# Redesigning a nanobody against a Lysobacter acyl carrier protein

The target is an acyl carrier protein from Lysobacter: MSETTAYDTLVEVFRDELAIDPARVHPGASLIGELGFDSIAFAIGLVSIEEKLGVTLRQEELIVCKTVGDVARLIEQTRDRVAAAGPALPAASAVPAQ

The starting binder is a nanobody, numbered sequentially along its chain: EVQLVESGGGLVQPGRSLTLSCAASGSISSDEVAGWYRQAPGKQRELVAAISGDNTFYADSVKGRFTISRDNAKNSIYLQMNSLRPEDTALYYCARFDTRYGNRRYWGQGTQVTVSS

Folding the sequences together gives this model.
Amino acid sequence: MSETTAYDTLVEVFRDELAIDPARVHPGASLIGELGFDSIAFAIGLVSIEEKLGVTLRQEELIVCKTVGDVARLIEQTRDRVAAAGPALPAASAVPAQ
Amino acid sequence: EVQLVESGGGLVQPGRSLTLSCAASGSISSDEVAGWYRQAPGKQRELVAAISGDNTFYADSVKGRFTISRDNAKNSIYLQMNSLRPEDTALYYCARFDTRYGNRRYWGQGTQVTVSS
């Protein structure tokens, strides 16, 4: 699983784009309660994630994330959804019935 | 085609004040996030302050010294910088964030602030 790669980029985004001390960032860290996320941070986060990772998240998806780990998982899930849709255009061939 | 034009930078002595202005060409909503970033030589560009509606954010290094504000009638945002320090020396950029029709960020060209004796 590439969660570590997405996570490393999130640490950079939080440091550079949101002015968050990287020492406070860990997978269990609460976005609102520990890192102080508000509507401004979520909007900047959406833009920065798309710029750095090429992943388009919707605001309603991001605002329900509680921890940094939740955001990393959302990013990976969104990547997996896009990748599956692309190569699986003829879906019948992807499920050989036995 | 959004353009952002910063002004108000300059050379000042430590402890003095400056006000930066950023005028946008084209309509911006009061709910959209706008902000100021800065980049010192050899360092990464970092968020300084942001505003959305009545909500504001400040980096810890500038809290209590800098104030961001917005004038929607003039399509402008401002950064009041008080008690300036040599470490505030940087190129300051205005930014606007659009999350309604794609996740876009728009940058100005920057205005230089130099704090030196």
């Amino acid at each position: 699983m590439s969660e570590t790669t997405a996570y490393d980029t999130l640490v950079e985004v939080f440091r550079d784009e949101l002015a968050i001390d990287p020492a406070r960032v860990h997978p269990g860290a609460s976005l609102i309660g520990e890192l102080g996320f508000d509507s401004i941070a979520f909007a900047i986060g959406l833009v920065s994630i798309e710029e750095k990772l090429g992943v388009t998240l919707r605001q309603e998806e991001l605002i329900v994330c509680k921890t940094v780990g939740d955001v990393a998982r959302l990013i990976e899930q969104t990547r997996d959804r896009v990748a599956a849709a692309g190569p699986a255009l003829p879906a019948a061939s992807a499920v050989p019935a036995q | 085609e959004v353009q952002l034009v910063e002004s108000g930078g300059g050379l000042v002595q430590p402890g003095r004040s400056l006000t930066l202005s950023c005028a946008a060409s084209g309509s911006i909503s009061s709910d959209e996030v706008a902000g100021w970033y800065r980049q010192a030589p050899g360092k990464q560009r970092e968020l300084v302050a942001a505003i959305s509606g009545d909500n504001t954010f400040y980096a810890d290094s500038v809290k209590g010294r800098f104030t961001i504000s917005r004038d929607n009638a003039k399509n402008s945002i401002y950064l009041q910088m008080n008690s300036l320090r040599p470490e505030d020396t940087a190129l300051y950029y205005c930014a606007r964030f659009d999350t309604r029709y794609g996740n876009r960020r728009y940058w100005g060209q920057g205005t230089q602030v130099t704090v030196s004796s």

Every structure and every effect of a substitution described here comes from computational prediction, not from measurement.

The first candidate carries N103I, in the binder's CDR3 loop. N103 rests against target L46, V47 and E50, and hydrogen-bonds to E50 and the backbone of target L57. Checked in silico, N103I looks like a downgrade, so the starting design remains the parent sequence. No reliable pose emerges, but a plausible cause is that isoleucine's side chain cannot form hydrogen bonds.

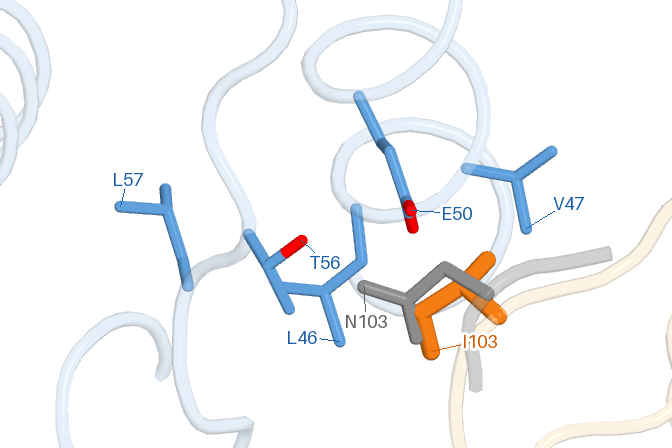
N103I beside target L46, V47, E50 and L57, with the old side chain in gray, the new one in orange and target residues in blue. Each close-up shows one of several predicted models, with close polar atoms joined by dashes; the discussion ignores those that don't recur across predictions.

Next is F57R in CDR2, where the phenylalanine lies against target I40. When introduced into this binder, F57R is predicted to improve binding greatly, and it joins the parent sequence. The arginine keeps the I40 contact, forms a salt bridge with target D38 and hydrogen-bonds to the backbones of target L18 and G36. It probably suits this spot because its hydrocarbon stem can lie along I40 while its charged tip reaches the nearby oxygens.

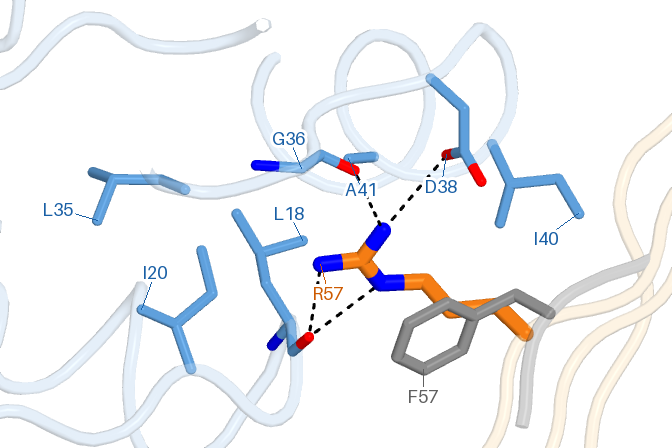
F57R with target L18, G36, D38 and I40.

I51A, R57L and A59G come together in CDR2. Besides replacing that arginine, they alter I51, which grazes target I40, and A59, which grazes target A19. The expected effect on affinity is strongly detrimental. Leucine keeps only the I40 contact, and binder N55 also settles against I40. Losing the arginine's polar bonds is a likely cause, though the two smaller residues may also loosen the loop.

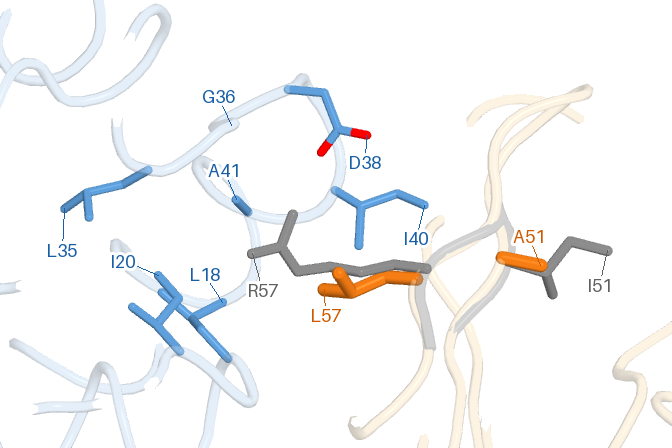
R57L and I51A with target L18, G36, D38 and I40.

N55L changes a CDR2 asparagine that only brushes target S39 and I40. In the computed comparison, it looks like a wash and is not kept. The leucine makes fuller contact, with target D38 and I40, but any reward for covering I40 may be offset by crowding a charged aspartate with a greasy group.

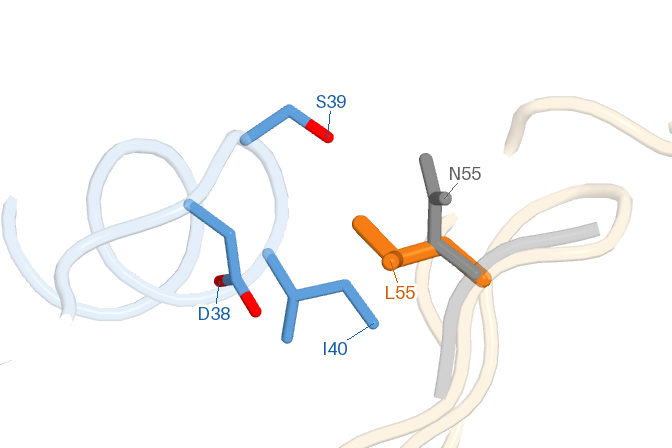
N55L with target D38, S39 and I40.

N55D puts a negative charge at the same site, on the fringe of target S39 and I40. In this binder it has no appreciable effect on predicted binding, and the parent sequence stands. The aspartate stays as peripheral as the asparagine, which suggests that little depends on this side chain.

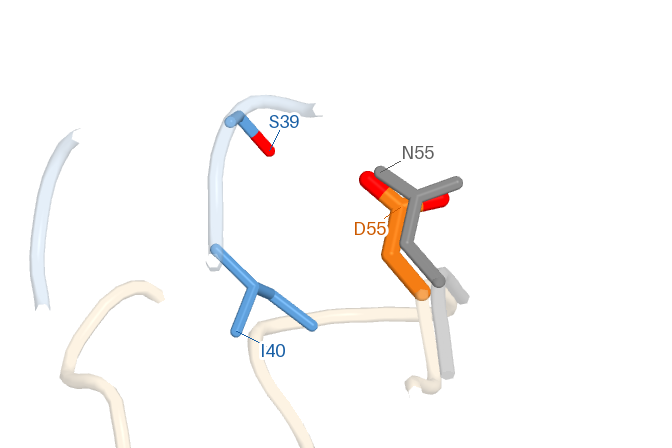
N55D with target S39 and I40.

Another candidate combines A50I and I51W in CDR2 with R105Y in CDR3. A50 lightly touches target I40 and I44, I51 grazes I40, and R105 forms salt bridges with target E17 and E51. Checked in silico, the set looks like a major downgrade. The binder cannot be placed with confidence, so its new contacts are unknown. Added bulk in CDR2 and the lost positive charge could each contribute.

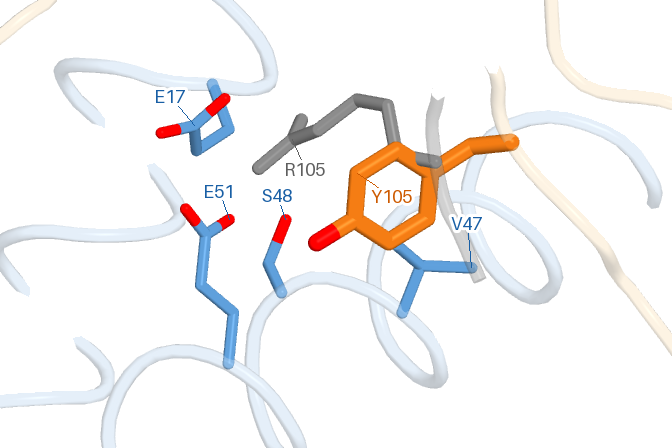
R105Y with target E17, V47, S48 and E51.

A50M, on its own, enlarges the alanine at the edge of target I40 and I44. The modelled effect on affinity is strongly detrimental. Methionine does press against both isoleucines, a seemingly good hydrophobic match, so the contacts do not explain the result. Perhaps there is too little room for a long side chain without disturbing the surrounding fit.

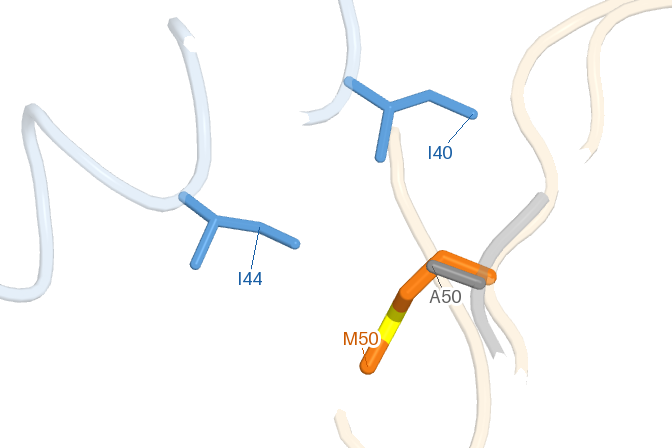
A50M with target I40 and I44.

S52R in CDR2 arrives with F97V and R104K in CDR3. S52 sits against target I40, F97 against target I44 and V47, and R104 just reaches V47. Introduced together, they are predicted to improve binding, and all three enter the parent sequence. R52 lies along target S39 and I40 and hydrogen-bonds to the S39 backbone. V97 contacts target A43 and V47, while K104 stays marginal. Binder R105 also gains contact with V47 and a hydrogen bond to target S48. The longer reach at 52 may help, and the smaller valine may let CDR3 settle differently, but no single substitution can be given the credit.

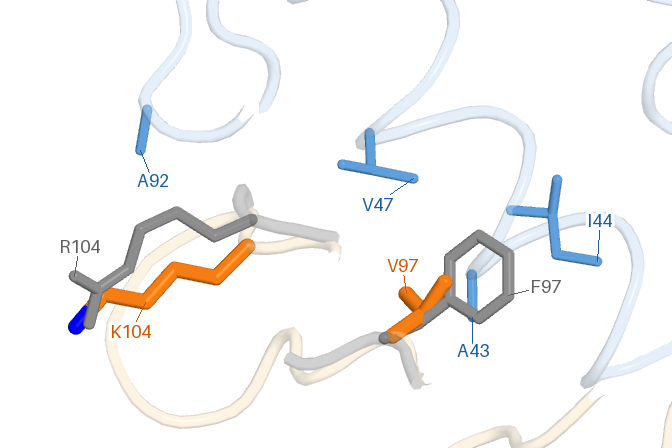
F97V and R104K with target A43, I44 and V47.

The next candidate carries A59E, T99Y and K104V. T99, in CDR3, rests on target A43 and L46, while A59 and K104 skim target A19 and V47, respectively. Computationally, this looks like a large step down. E59 now leans on A19, Y99 extends to target Q59 and V104 remains marginal, but binder V97 loses A43. The bulky tyrosine might wedge CDR3 away from the helix, and the shift toward negative charge may suit this acidic target poorly.

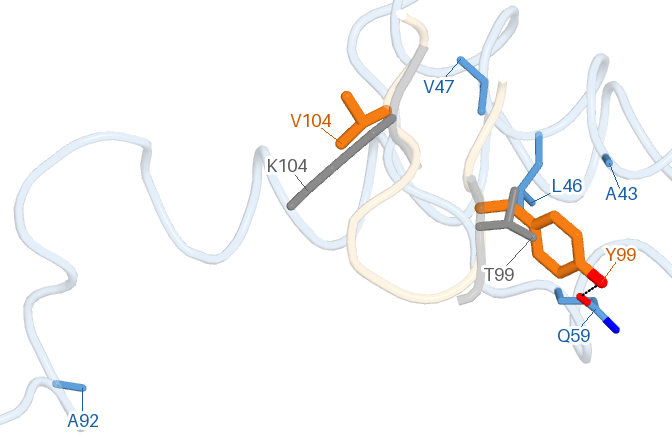
T99Y and K104V with target A43, L46, V47 and Q59.

A50D, I51V and R52K alter consecutive CDR2 residues. All three border target I40, with A50 also near target I44 and R52 bonded to the backbone of target S39. Their predicted effect on affinity is severely detrimental. K52 retains only I40, binder R57 loses its bonds to the target L18 and G36 backbones, and binder V97 trades target A43 for I44. Those lost hydrogen bonds probably matter, as may placing a charged aspartate beside hydrophobic side chains.

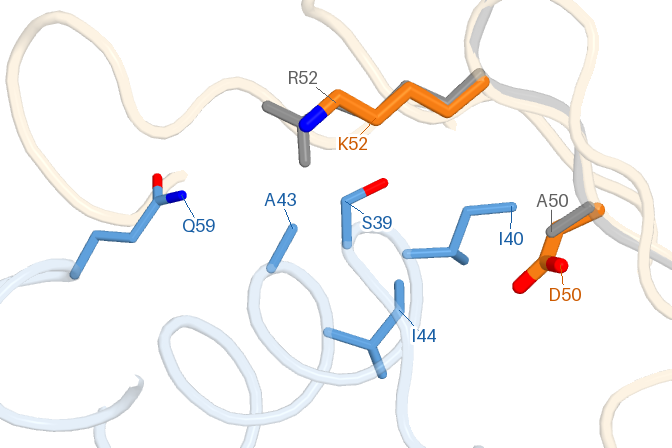
R52K and A50D with target S39, I40 and I44.

N55Q, R57L and Y58W also fall in CDR2. N55 brushes target S39 and I40, Y58 brushes target A19, and R57 engages target L18, G36, D38 and I40. In this binder, the combination is expected to impair binding. Q55 gains a hydrogen bond to S39 and W58 stays peripheral, but the leucine holds only I40. The new bond apparently cannot make up for the arginine's polar network.

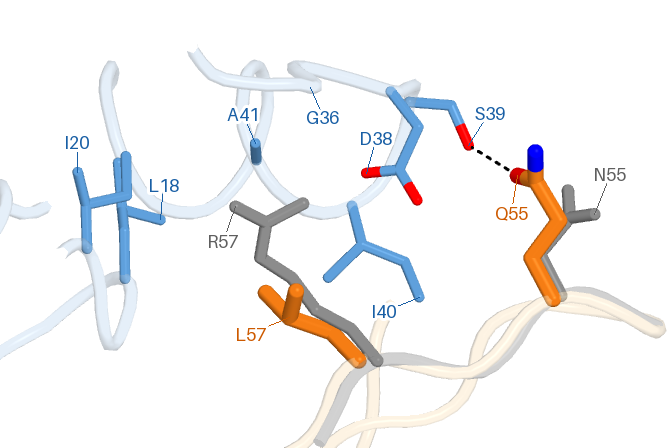
R57L and N55Q with target L18, G36, D38, S39 and I40.

R57Q changes only that arginine, with its salt bridge to target D38 and its bonds to the target L18 and G36 backbones. Checked in silico, it looks like a downgrade. Glutamine preserves the L18 bond and the contact with target I40 but gives up G36 and D38. Polarity alone seems insufficient here, and arginine's charge and reach probably both count.

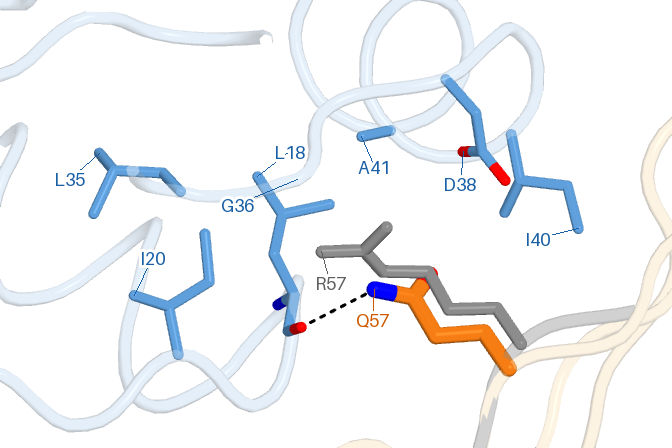
R57Q with target L18, G36, D38 and I40.

N55E, A59V and R105K come next. N55 and A59 have only glancing contacts, whereas R105 pairs with target E17 and E51, touches target V47 and bonds to target S48. Essentially no effect on affinity is expected, and the parent sequence is unchanged. K105 keeps the salt bridges and the S48 bond, E55 bonds to target S39, and V59 meets target A19. Some contacts slip elsewhere, including binder N103's bond to target L57. Lysine seems a workable stand-in at 105, although gains and losses could be cancelling.

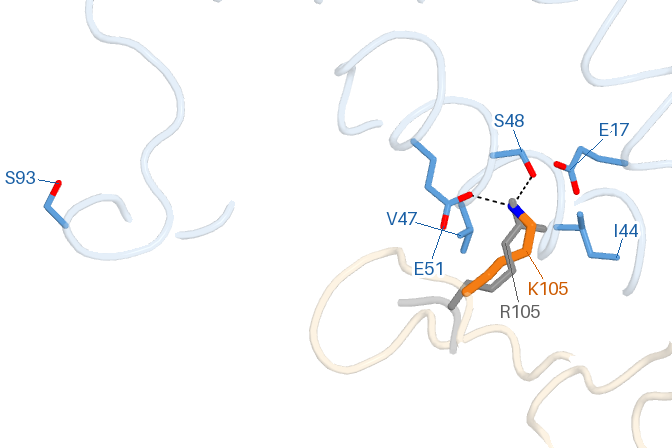
R105K with target E17, V47, S48 and E51.

R52L, R57K and N103L each replace a residue that hydrogen-bonds to the target's backbone: R52 at S39, R57 at L18 and G36, and N103 at L57. Together they are predicted to weaken binding. All three new side chains still touch the target, but those bonds vanish, along with the links to target D38 by salt bridge and E50 by hydrogen bond. Binder V97 and T99 also lose target A43. The blame cannot be divided, though lysine's missing polar contacts hint that position 57 needs arginine's broad, forked tip.

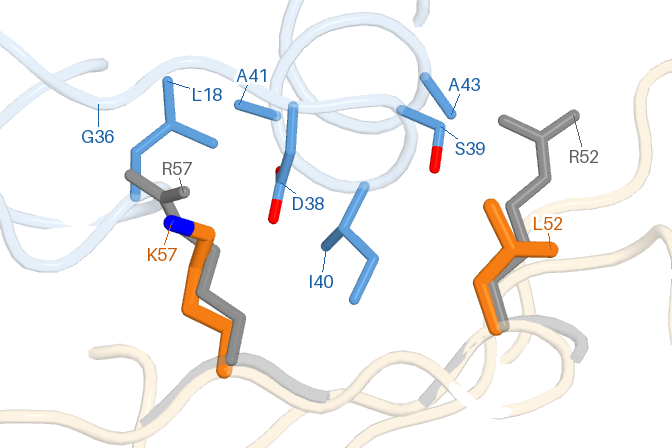
R57K and R52L with target L18, G36, D38, S39 and I40.

V33T in CDR1 is combined with A50R and A59V. V33 nestles against target I40 and I44, A50 grazes the same pair, and A59 grazes target A19. In the modelling, this looks like a steep downgrade, with no trustworthy pose from which to read contacts. A large, charged residue at 50 is a reasonable suspect given A50M, but threonine also brings a hydroxyl to a hydrophobic patch.

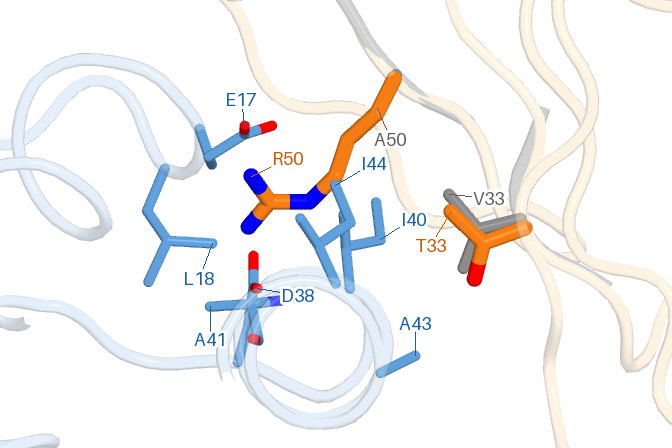
V33T and A50R, laid onto the parent sequence's pose, with target I40, A43 and I44.

Y58F removes the hydroxyl from a CDR2 tyrosine that hardly reaches target A19. The computed effect on affinity is negligible, and tyrosine stays. Phenylalanine is just as remote from the target, suggesting that the hydroxyl adds little to the interface.

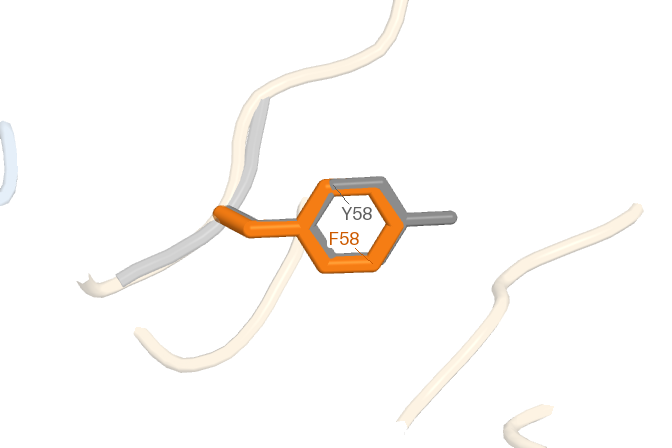
Y58F, with no target residue close enough to be drawn.

N55R places a positive charge where the asparagine skirts target S39 and I40. When introduced, it leaves predicted binding about the same and is not carried forward. The arginine makes no closer contact. Since leucine and aspartate are also neutral here, position 55 appears to lie on a tolerant rim.

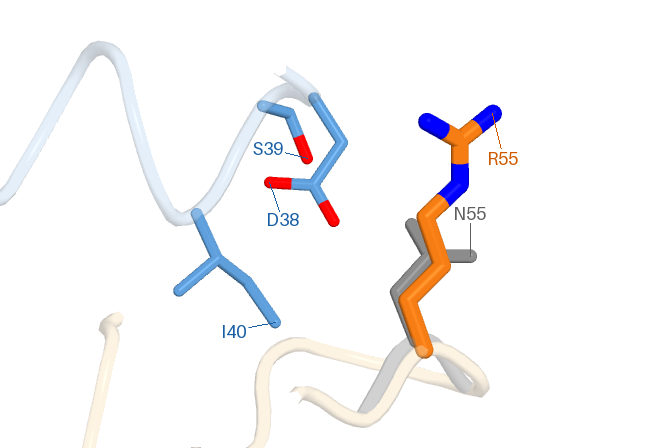
N55R with target D38, S39 and I40.

R105Y now appears alone, replacing the arginine that bridges target E17 and E51 and contacts target V47 and S48. Checked in silico, it looks like a step down. Tyrosine hydrogen-bonds to E17 and lies against V47, S48 and E51, while binder V97 picks up target I44. The salt bridges are gone, however, and a neutral ring is probably a poorer partner for the glutamates than arginine or lysine.

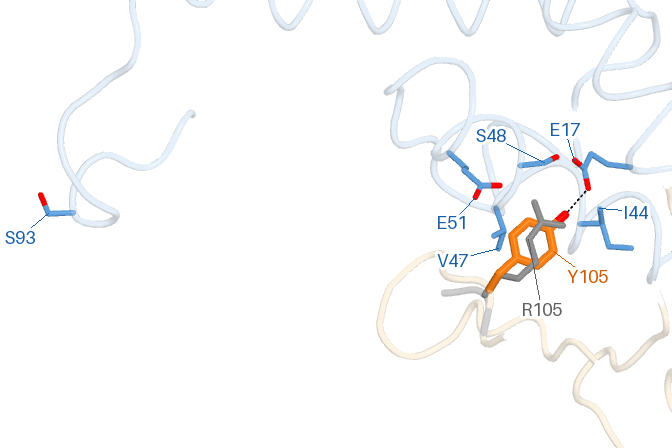
R105Y with target E17, V47, S48 and E51.

The best design overall carries S52R, F57R, F97V and R104K. It is predicted to bind far better than the starting nanobody, and its interface is modelled with confidence.

Its sequence is: EVQLVESGGGLVQPGRSLTLSCAASGSISSDEVAGWYRQAPGKQRELVAAIRGDNTRYADSVKGRFTISRDNAKNSIYLQMNSLRPEDTALYYCARVDTRYGNKRYWGQGTQVTVSS

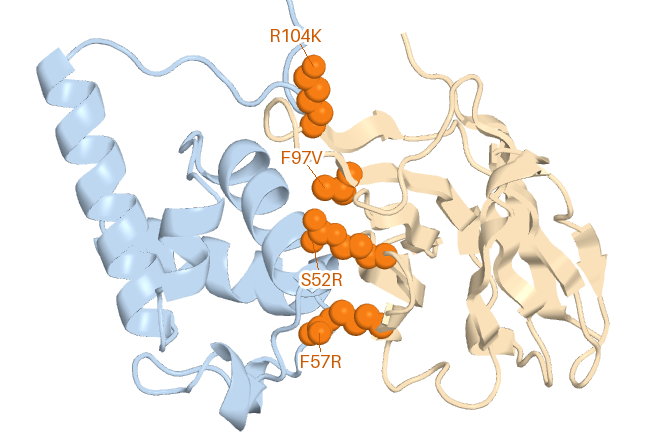
The final complex, with the target in pale blue, the binder in pale orange and side chains that differ from the start as orange spheres.

Against this target, the predictions favor a binder that covers the hydrophobic helix face formed by I40, A43, I44, L46 and V47 while bonding to the acidic residues and exposed backbone around it. The clearest preference is arginine at binder position 57, reaching target D38 and the backbones of L18 and G36. Binder position 105 favors a positive charge for target E17 and E51, either arginine or possibly lysine. At binder position 103, the predictions favor asparagine, which bonds to target E50 and L57. Arginine at 52 and valine at 97 belong to the best design, though their benefit is seen only jointly, along with R104K.

Modestly sized binder side chains, V33, V97 and T99, cover the helix, while framework residues Y37 and L47, never varied here, meet the target stretch from D16 to L18. Binder position 55 tolerates varied chemistry, and 58 accepts phenylalanine. The predictions argue against enlarging the binder's A50, putting a hydrophobic residue at 103, or removing the charge at 57 or 105. Extra contact alone is not reliably rewarded, so the favored designs preserve the salt bridges and backbone hydrogen bonds without crowding the helix.